Engineer: The target is competence/damage inducible protein CinA from Haploplasma axanthum: MIQIIESLKEKHLKIAFAESMTGGYLSECITRHNGASRIFSGSIVAYTKDMKINILKVKSKTIDEKTVISNEVATEMVLGLKKLIEADIYISVTGNAGPTYDIGTNKFECYIGYLFLDEFKIIHHIFENNDRLANIKKVEKLIEEEIKKSLSILW

The starting minibinder is: MYVIFEITSNGREVERLQLPRAAISDEEIQELTDLFERRAERLHELGMKDVSFSVEVTRRPRN

Computed backbone of the complex, before any changes:
Amino acid sequence: MIQIIESLKEKHLKIAFAESMTGGYLSECITRHNGASRIFSGSIVAYTKDMKINILKVKSKTIDEKTVISNEVATEMVLGLKKLIEADIYISVTGNAGPTYDIGTNKFECYIGYLFLDEFKIIHHIFENNDRLANIKKVEKLIEEEIKKSLSILW
Amino acid sequence: MYVIFEITSNGREVERLQLPRAAISDEEIQELTDLFERRAERLHELGMKDVSFSVEVTRRPRN
């Protein structure tokens, strides 16, 4: 994370999060470092369905048709974040890290929305285990990889 | 612009489809997204580890 923060400072880029299952972990991974305020625009912890609908303006119809754990909801979360916070990199996360399955599934999984300039990516990741904290940390590692790609491509 | 569909396991490419964005409709993107997502889930069910699926719209094609 330190290398990413220093590269964001050098390039004058800012990052923002819309977090659900990660509960603020992504934001804290940045704010634990000195000088984070230069590159961190803030975050919304939209942990509940109502927070996704009312704050991030995720459509209730999308949730009804696709569930909160879907590429469509992750997409709408990142777009809603962009309307609320001025940044360069916007990231959303929704999923289930375990150890309890959602109704109708036997897997733990997440969707990550990643928006940088006019480029957009959705990642669906299926976790190997039911270790909730390990799965949250895995999401952070996946996000670091995507940020590194964006910084490398630019320069 | 390009649309890239990708499945990885353990950080390694398993499958990729890259198309010019202009060559594919939004509906076709959704159909391919659903197809790749089902395939990623099946690979996970068959025992592949650390499976991810992604769809990306980008100016940078991959080689």

Analyst: Every structure and binding outcome here is predicted from modelled complexes rather than measured.

Engineer: How does the mutant with S to A at position 52 and V to A at position 55 rank against the starting design, our reference?

Analyst: Far below it in predicted binding. Both sit on the binder's third strand, where S52 hydrogen-bonds to target H125 and V55 pairs backbone to backbone with target I122. The mutant has no reliable placement. Alanine removes a hydroxyl and favors strands less than valine, so either change could matter.

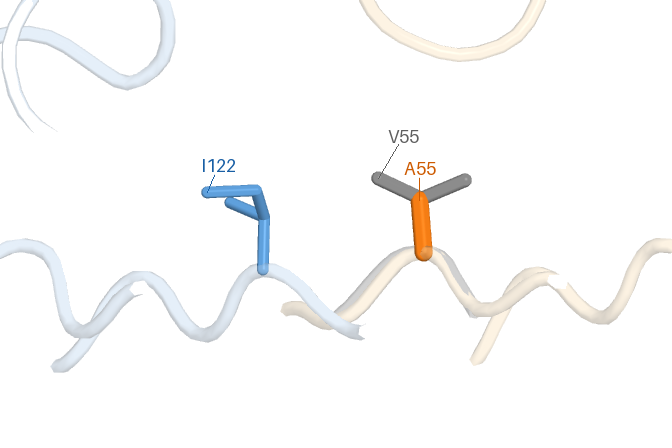
V to A at position 55 beside target I122, with the old side chain gray, the new one orange and target residues blue. Only one of the repeated predictions is pictured each time, with dashes for its possible hydrogen bonds; only those that persist from model to model count as bonds in the text.

Engineer: Do H to F at position 44 and S to N at position 52 strengthen or weaken the complex?

Analyst: They are predicted to weaken it greatly. H44, on the binder's first helix, rests against target I126, but the mutant finds no convincing binding position. Phenylalanine should suit a greasy neighbor, so I suspect asparagine cannot replace serine beside target H125.

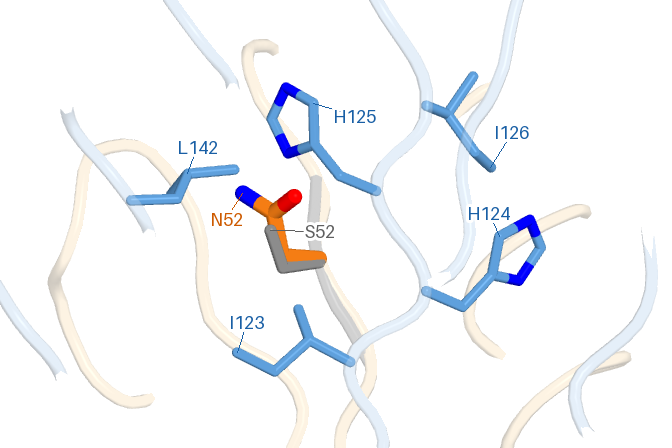
S to N at position 52, overlaid on the reference pose near target H124, H125 and I126.

Engineer: Are D to S at position 50 and V to H at position 51 expected to increase affinity?

Analyst: No, a large decrease is expected. Binder loop residue D50 forms a salt bridge with target K138 and hydrogen-bonds to H125 and E128, while V51's backbone bonds to target H125 and I126. The mutant's placement is uncertain, and the lost charge cannot be separated from the lost strand-favoring valine.

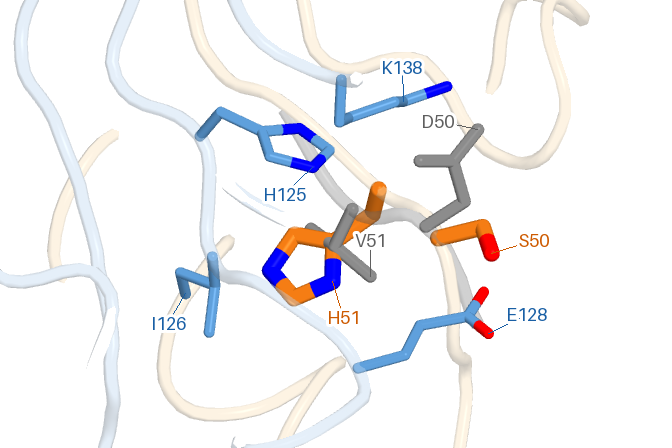
D to S at position 50 and V to H at position 51, overlaid on the reference pose near target H125, I126, E128 and K138.

Engineer: Summarise the consequence of R to E at position 59 with R to Q at position 60.

Analyst: Sharply reduced predicted binding. In the binder's tail, R59 makes a salt bridge with target D118, and R60 leans on target I153. No dependable complex emerges. Glutamate would face acidic D118 and E119, so repulsion is plausible, though both mutations may contribute.

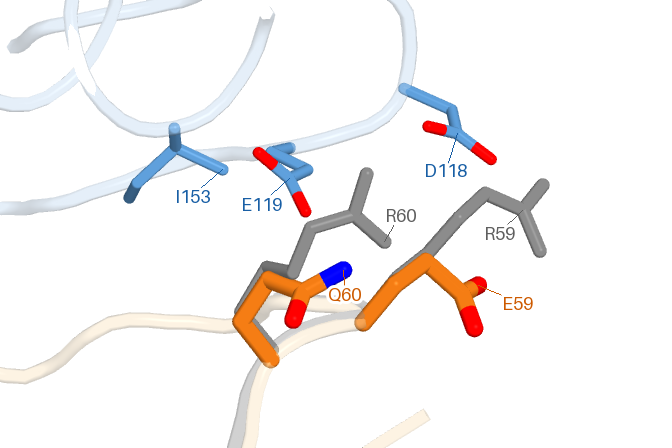
R to E at position 59 and R to Q at position 60, overlaid on the reference pose near target D118, E119 and I153.

Engineer: How do E to H at position 41 and V to D at position 55 look for binding?

Analyst: Very poor in the prediction. The binder's helical E41 normally forms a salt bridge with target K107, but this mutant has no clear docking position. Besides losing that acid, it puts aspartate, a poor strand former, in the stretch that pairs with the target.

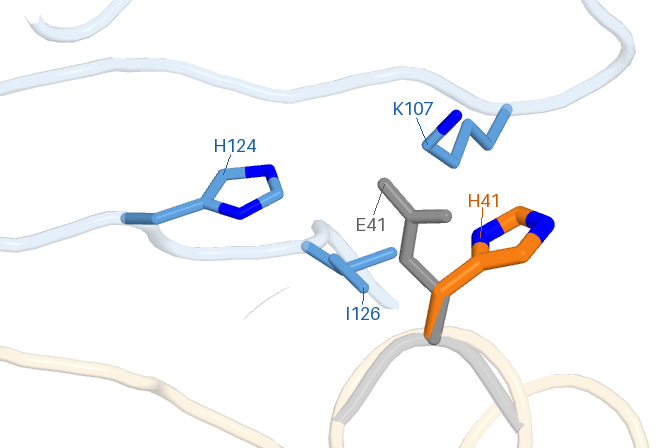
E to H at position 41, overlaid on the reference pose near target K107, H124 and I126.

Engineer: Where does Q to S at position 30 with R to A at position 60 rank?

Analyst: Below the reference in predicted binding. The binder's helical Q30 only grazes target E72, and serine makes no lasting contact. A60 gives up the packing on target I153 and just brushes E119. Lost packing or a less stable helix could be responsible.

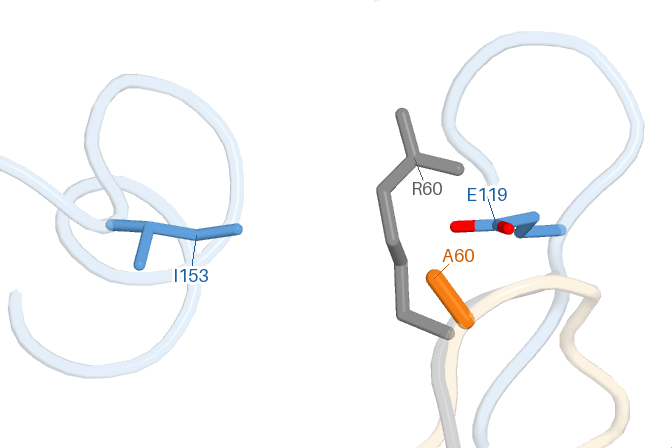
R to A at position 60, with target E119 and I153.

Engineer: Do K to H at position 49 and V to Q at position 55 strengthen or weaken the complex?

Analyst: They weaken the modelled complex greatly. The binder adopts a different pose, losing both the loop contact from K49 to target E128 and the backbone pairing with target I122. Neither new residue holds a contact. Position 55 looks sensitive, although it has not changed alone.

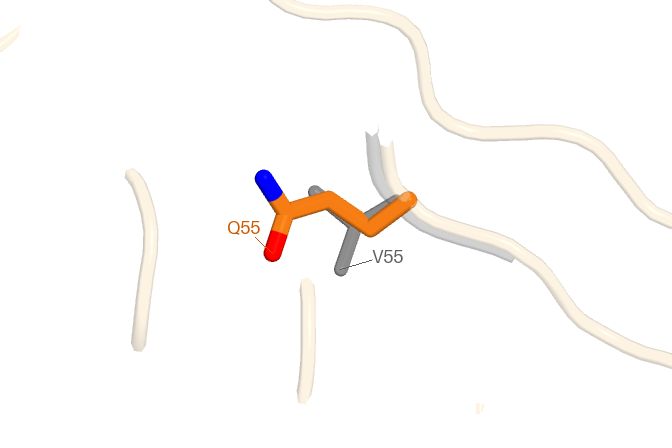
V to Q at position 55, with the old binder overlaid on the new pose and no target residue close enough to draw.

Engineer: Is H to F at position 44 alone expected to increase affinity?

Analyst: No, essentially no change is expected. Phenylalanine keeps the packing on target I126 and adds K107, while small contacts elsewhere come and go. That tolerance points toward N52 as the trouble in the earlier pair.

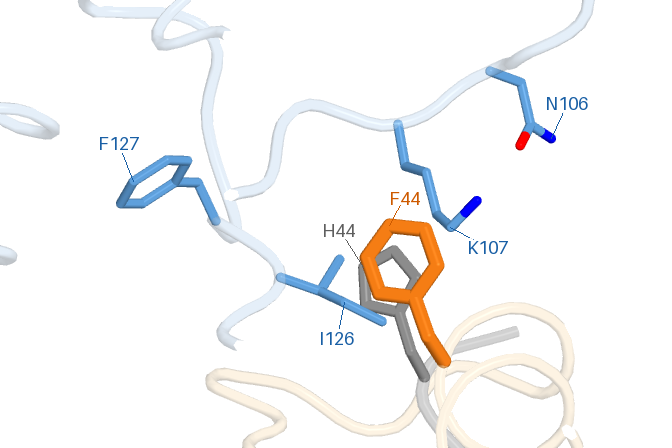
H to F at position 44, with target K107 and I126.

Engineer: What is the consequence of L to E at position 19?

Analyst: Enhanced predicted binding, and this mutant becomes the reference. Position 19 lies on the binder's second strand, and neither residue touches the target consistently. The contacts do not explain the gain; an effect on the binder's own fold or charge is possible.

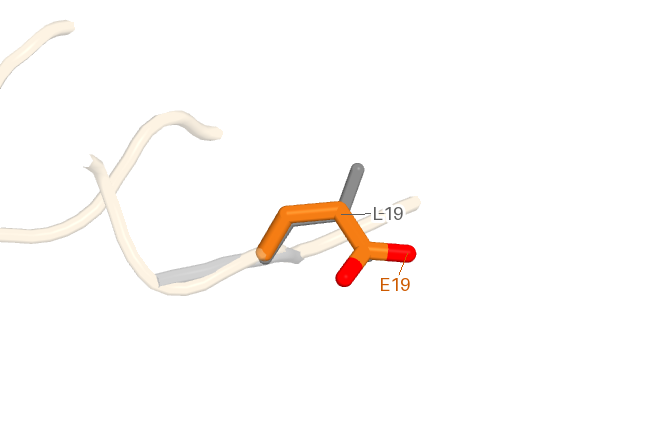
L to E at position 19, with no target residue close enough to draw.

Engineer: How does D to G at position 50 look?

Analyst: Unremarkable, with predicted binding about unchanged. Glycine loses the salt bridge to target K138 and the hydrogen bond to H125, leaving only glancing contacts. Those bonds seem dispensable, which casts suspicion on H51 in the earlier pair. We keep D50.

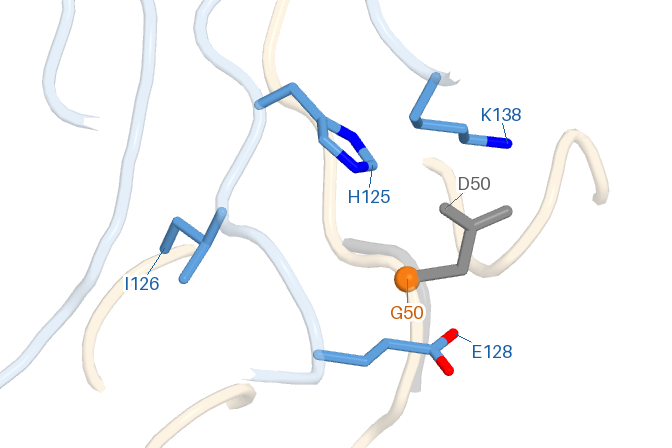
D to G at position 50, with target H125, I126, E128 and K138.

Engineer: How does E to Y at position 37 with R to D at position 62 rank?

Analyst: Below the reference, by prediction. From the binder's helix, E37 hydrogen-bonds to and packs against target Y111 and H124; tyrosine retains only packing on H124. In the tail, D62 removes a positive charge near target K121 and K149 but gains no steady partner. The lost hydrogen bonds are the likelier cost, though that is not isolated.

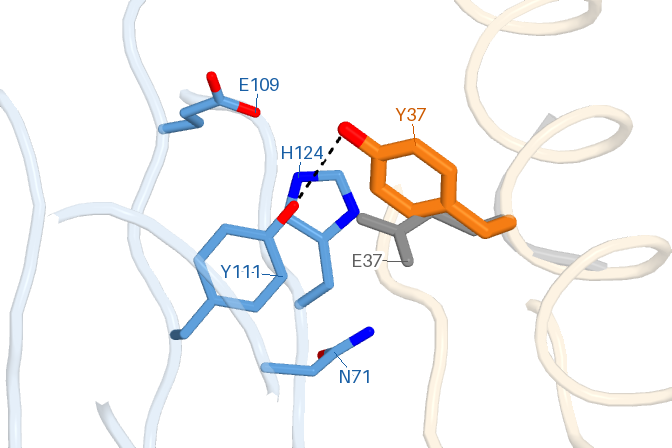
E to Y at position 37, with target Y111 and H124.

Engineer: Do R to I at position 39 and H to F at position 44 strengthen or weaken the complex?

Analyst: They are predicted to strengthen it, so both join E19 in the new reference. F44 again packs on target K107 and I126, while binder E37 loses its packing on Y111. Helix position 39 has no steady target contact before or after. Since F44 alone was neutral in the starting design, I39 or the combination may matter, but the contacts do not show how.

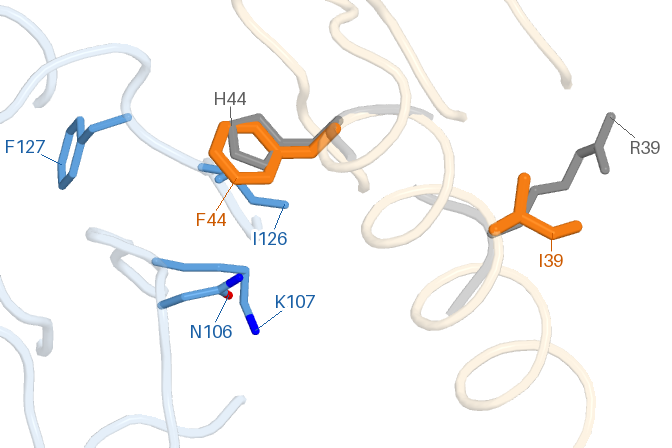
R to I at position 39 and H to F at position 44, with target K107 and I126.

Engineer: Are F to M at position 44 and V to W at position 55 expected to raise affinity?

Analyst: No, a decrease is expected. Methionine keeps phenylalanine's partners. Tryptophan preserves the backbone pairing, packs on target F120 and I122, and hydrogen-bonds to N71. However, binder E41 loses packing on target K107, and V51 loses its bond to H125. The bulky ring may shift the interface, though methionine could share responsibility.

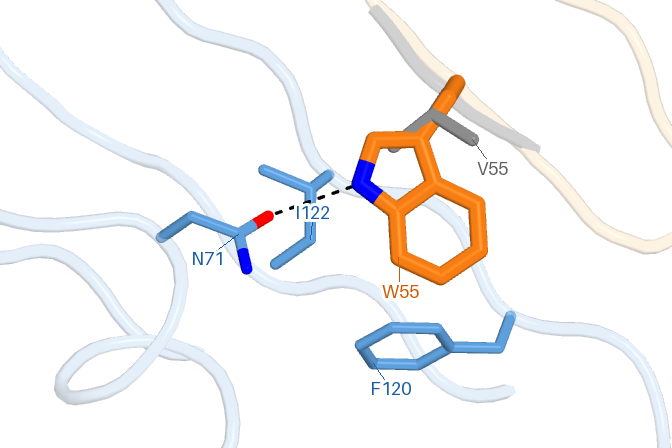
V to W at position 55, with target N71, F120 and I122.

Engineer: Summarise the effect of S to G at position 54.

Analyst: Reduced predicted binding. S54, in the binder's pairing strand, packs against target K121 and I123, whereas glycine only skims I122 and I123. Removing the side chain probably costs both packing and strand rigidity.

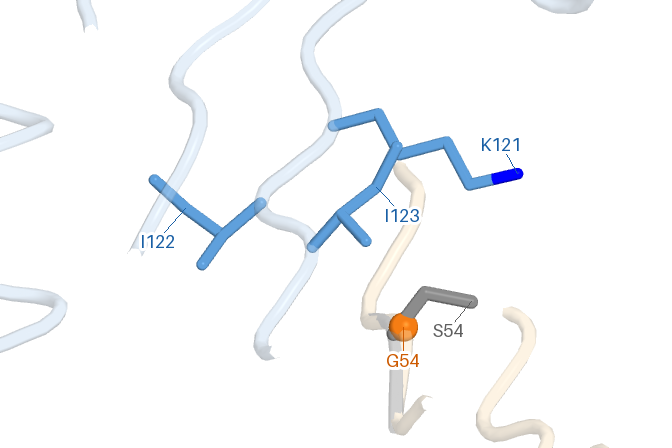
S to G at position 54, with target K121, I122 and I123.

Engineer: How does R to H at position 60 look?

Analyst: Neutral, with computed binding much the same. In this reference, R60 only brushes target E119 and K149. Histidine hydrogen-bonds to E119 and packs on I153, while binder E41 loses its salt bridge to K107. The new contacts bring no net benefit, so R60 stays.

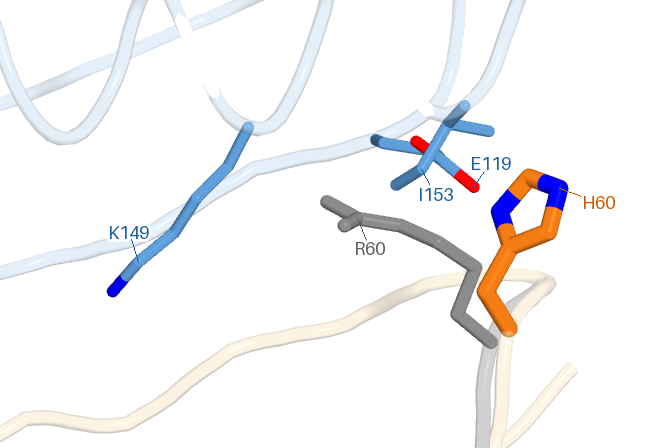
R to H at position 60, with target E119, K149 and I153.

Engineer: Where does R to L at position 59 rank?

Analyst: Far below the reference in predicted binding. Leucine keeps the backbone hydrogen bond to target E119 but loses the salt bridge to D118. This single mutation suggests that positive charge matters here, consistent with the earlier glutamate mutant.

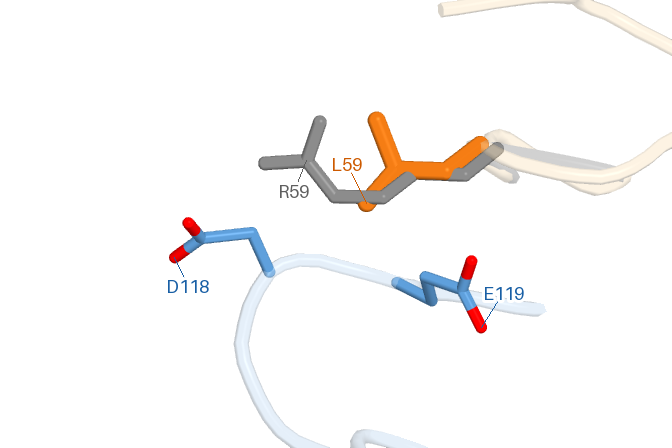
R to L at position 59, with target D118 and E119.

Engineer: Does E to D at position 56 strengthen or weaken the complex?

Analyst: Neither, in the prediction. On the binder's pairing strand, the shorter acid still packs on target K121 but loses the salt bridge to it. It also no longer sits close to negatively charged target E146, which may compensate. The reference stands.

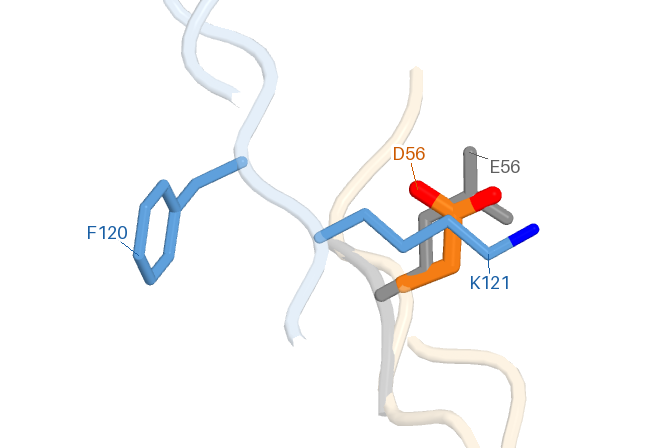
E to D at position 56, with target F120 and K121.

Engineer: Are V to W at position 51 and F to V at position 53 expected to increase affinity?

Analyst: No, a large decrease is expected. Both strand positions keep their backbone bonds, but valine loses F53's packing on target H124. Binder E6 gains salt bridges to target K121 and K149, while M1 and E41 lose packing on D118 and K107. Moving the bulk along the strand may reseat the binder, and backbone pairing alone seems insufficient.

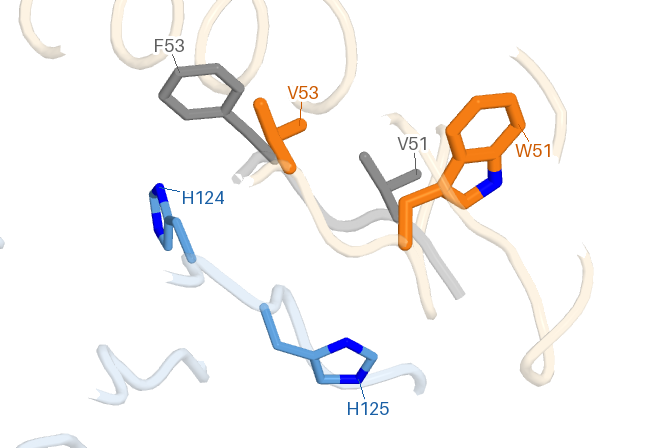
V to W at position 51 and F to V at position 53, with target H124 and H125.

Engineer: What is the consequence of F to Y at position 44?

Analyst: Essentially unaltered predicted binding. Tyrosine packs on target K107 and I126 just as phenylalanine does, and its hydroxyl gains no target partner. F44 stays.

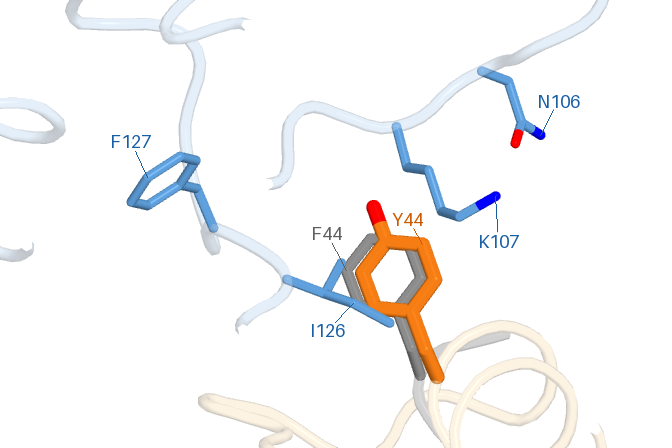
F to Y at position 44, with target K107 and I126.

Engineer: Which design is best overall?

Analyst: The one carrying L to E at position 19, R to I at position 39 and H to F at position 44. Its predicted binding is far better than the start's, and its interface is confidently modelled: MYVIFEITSNGREVERLQEPRAAISDEEIQELTDLFERIAERLFELGMKDVSFSVEVTRRPRN

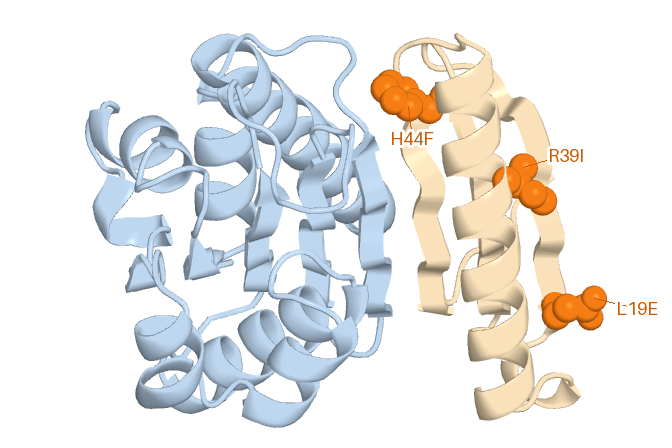
The final complex, with the target pale blue, the binder pale orange and side chains that differ from the start as orange spheres.

Engineer: What does this target want from a binder?

Analyst: The predictions favor a strand, binder positions 51 to 57, paired with target F120 to I126. They favor strand-forming valines at 51 and 55, a small hydroxyl at 52 for target H125, and an aromatic ring at 53 against H124, although these preferences come from double mutants. Single mutations support keeping serine at 54 and, most strongly, arginine at 59 facing target D118.

On the helix, an acid at binder position 37 appears to suit target H124, and 44 accepts several rings against I126. The salt bridges from 50 and 56 look less important. E19 and the I39 and F44 pair are favored too, although 19 and 39 make no steady target contact.

The predictions argue against glycine at 54, losing the positive charge at 59, and probably polar or oversized replacements for the strand valines, even when a larger side chain adds contacts.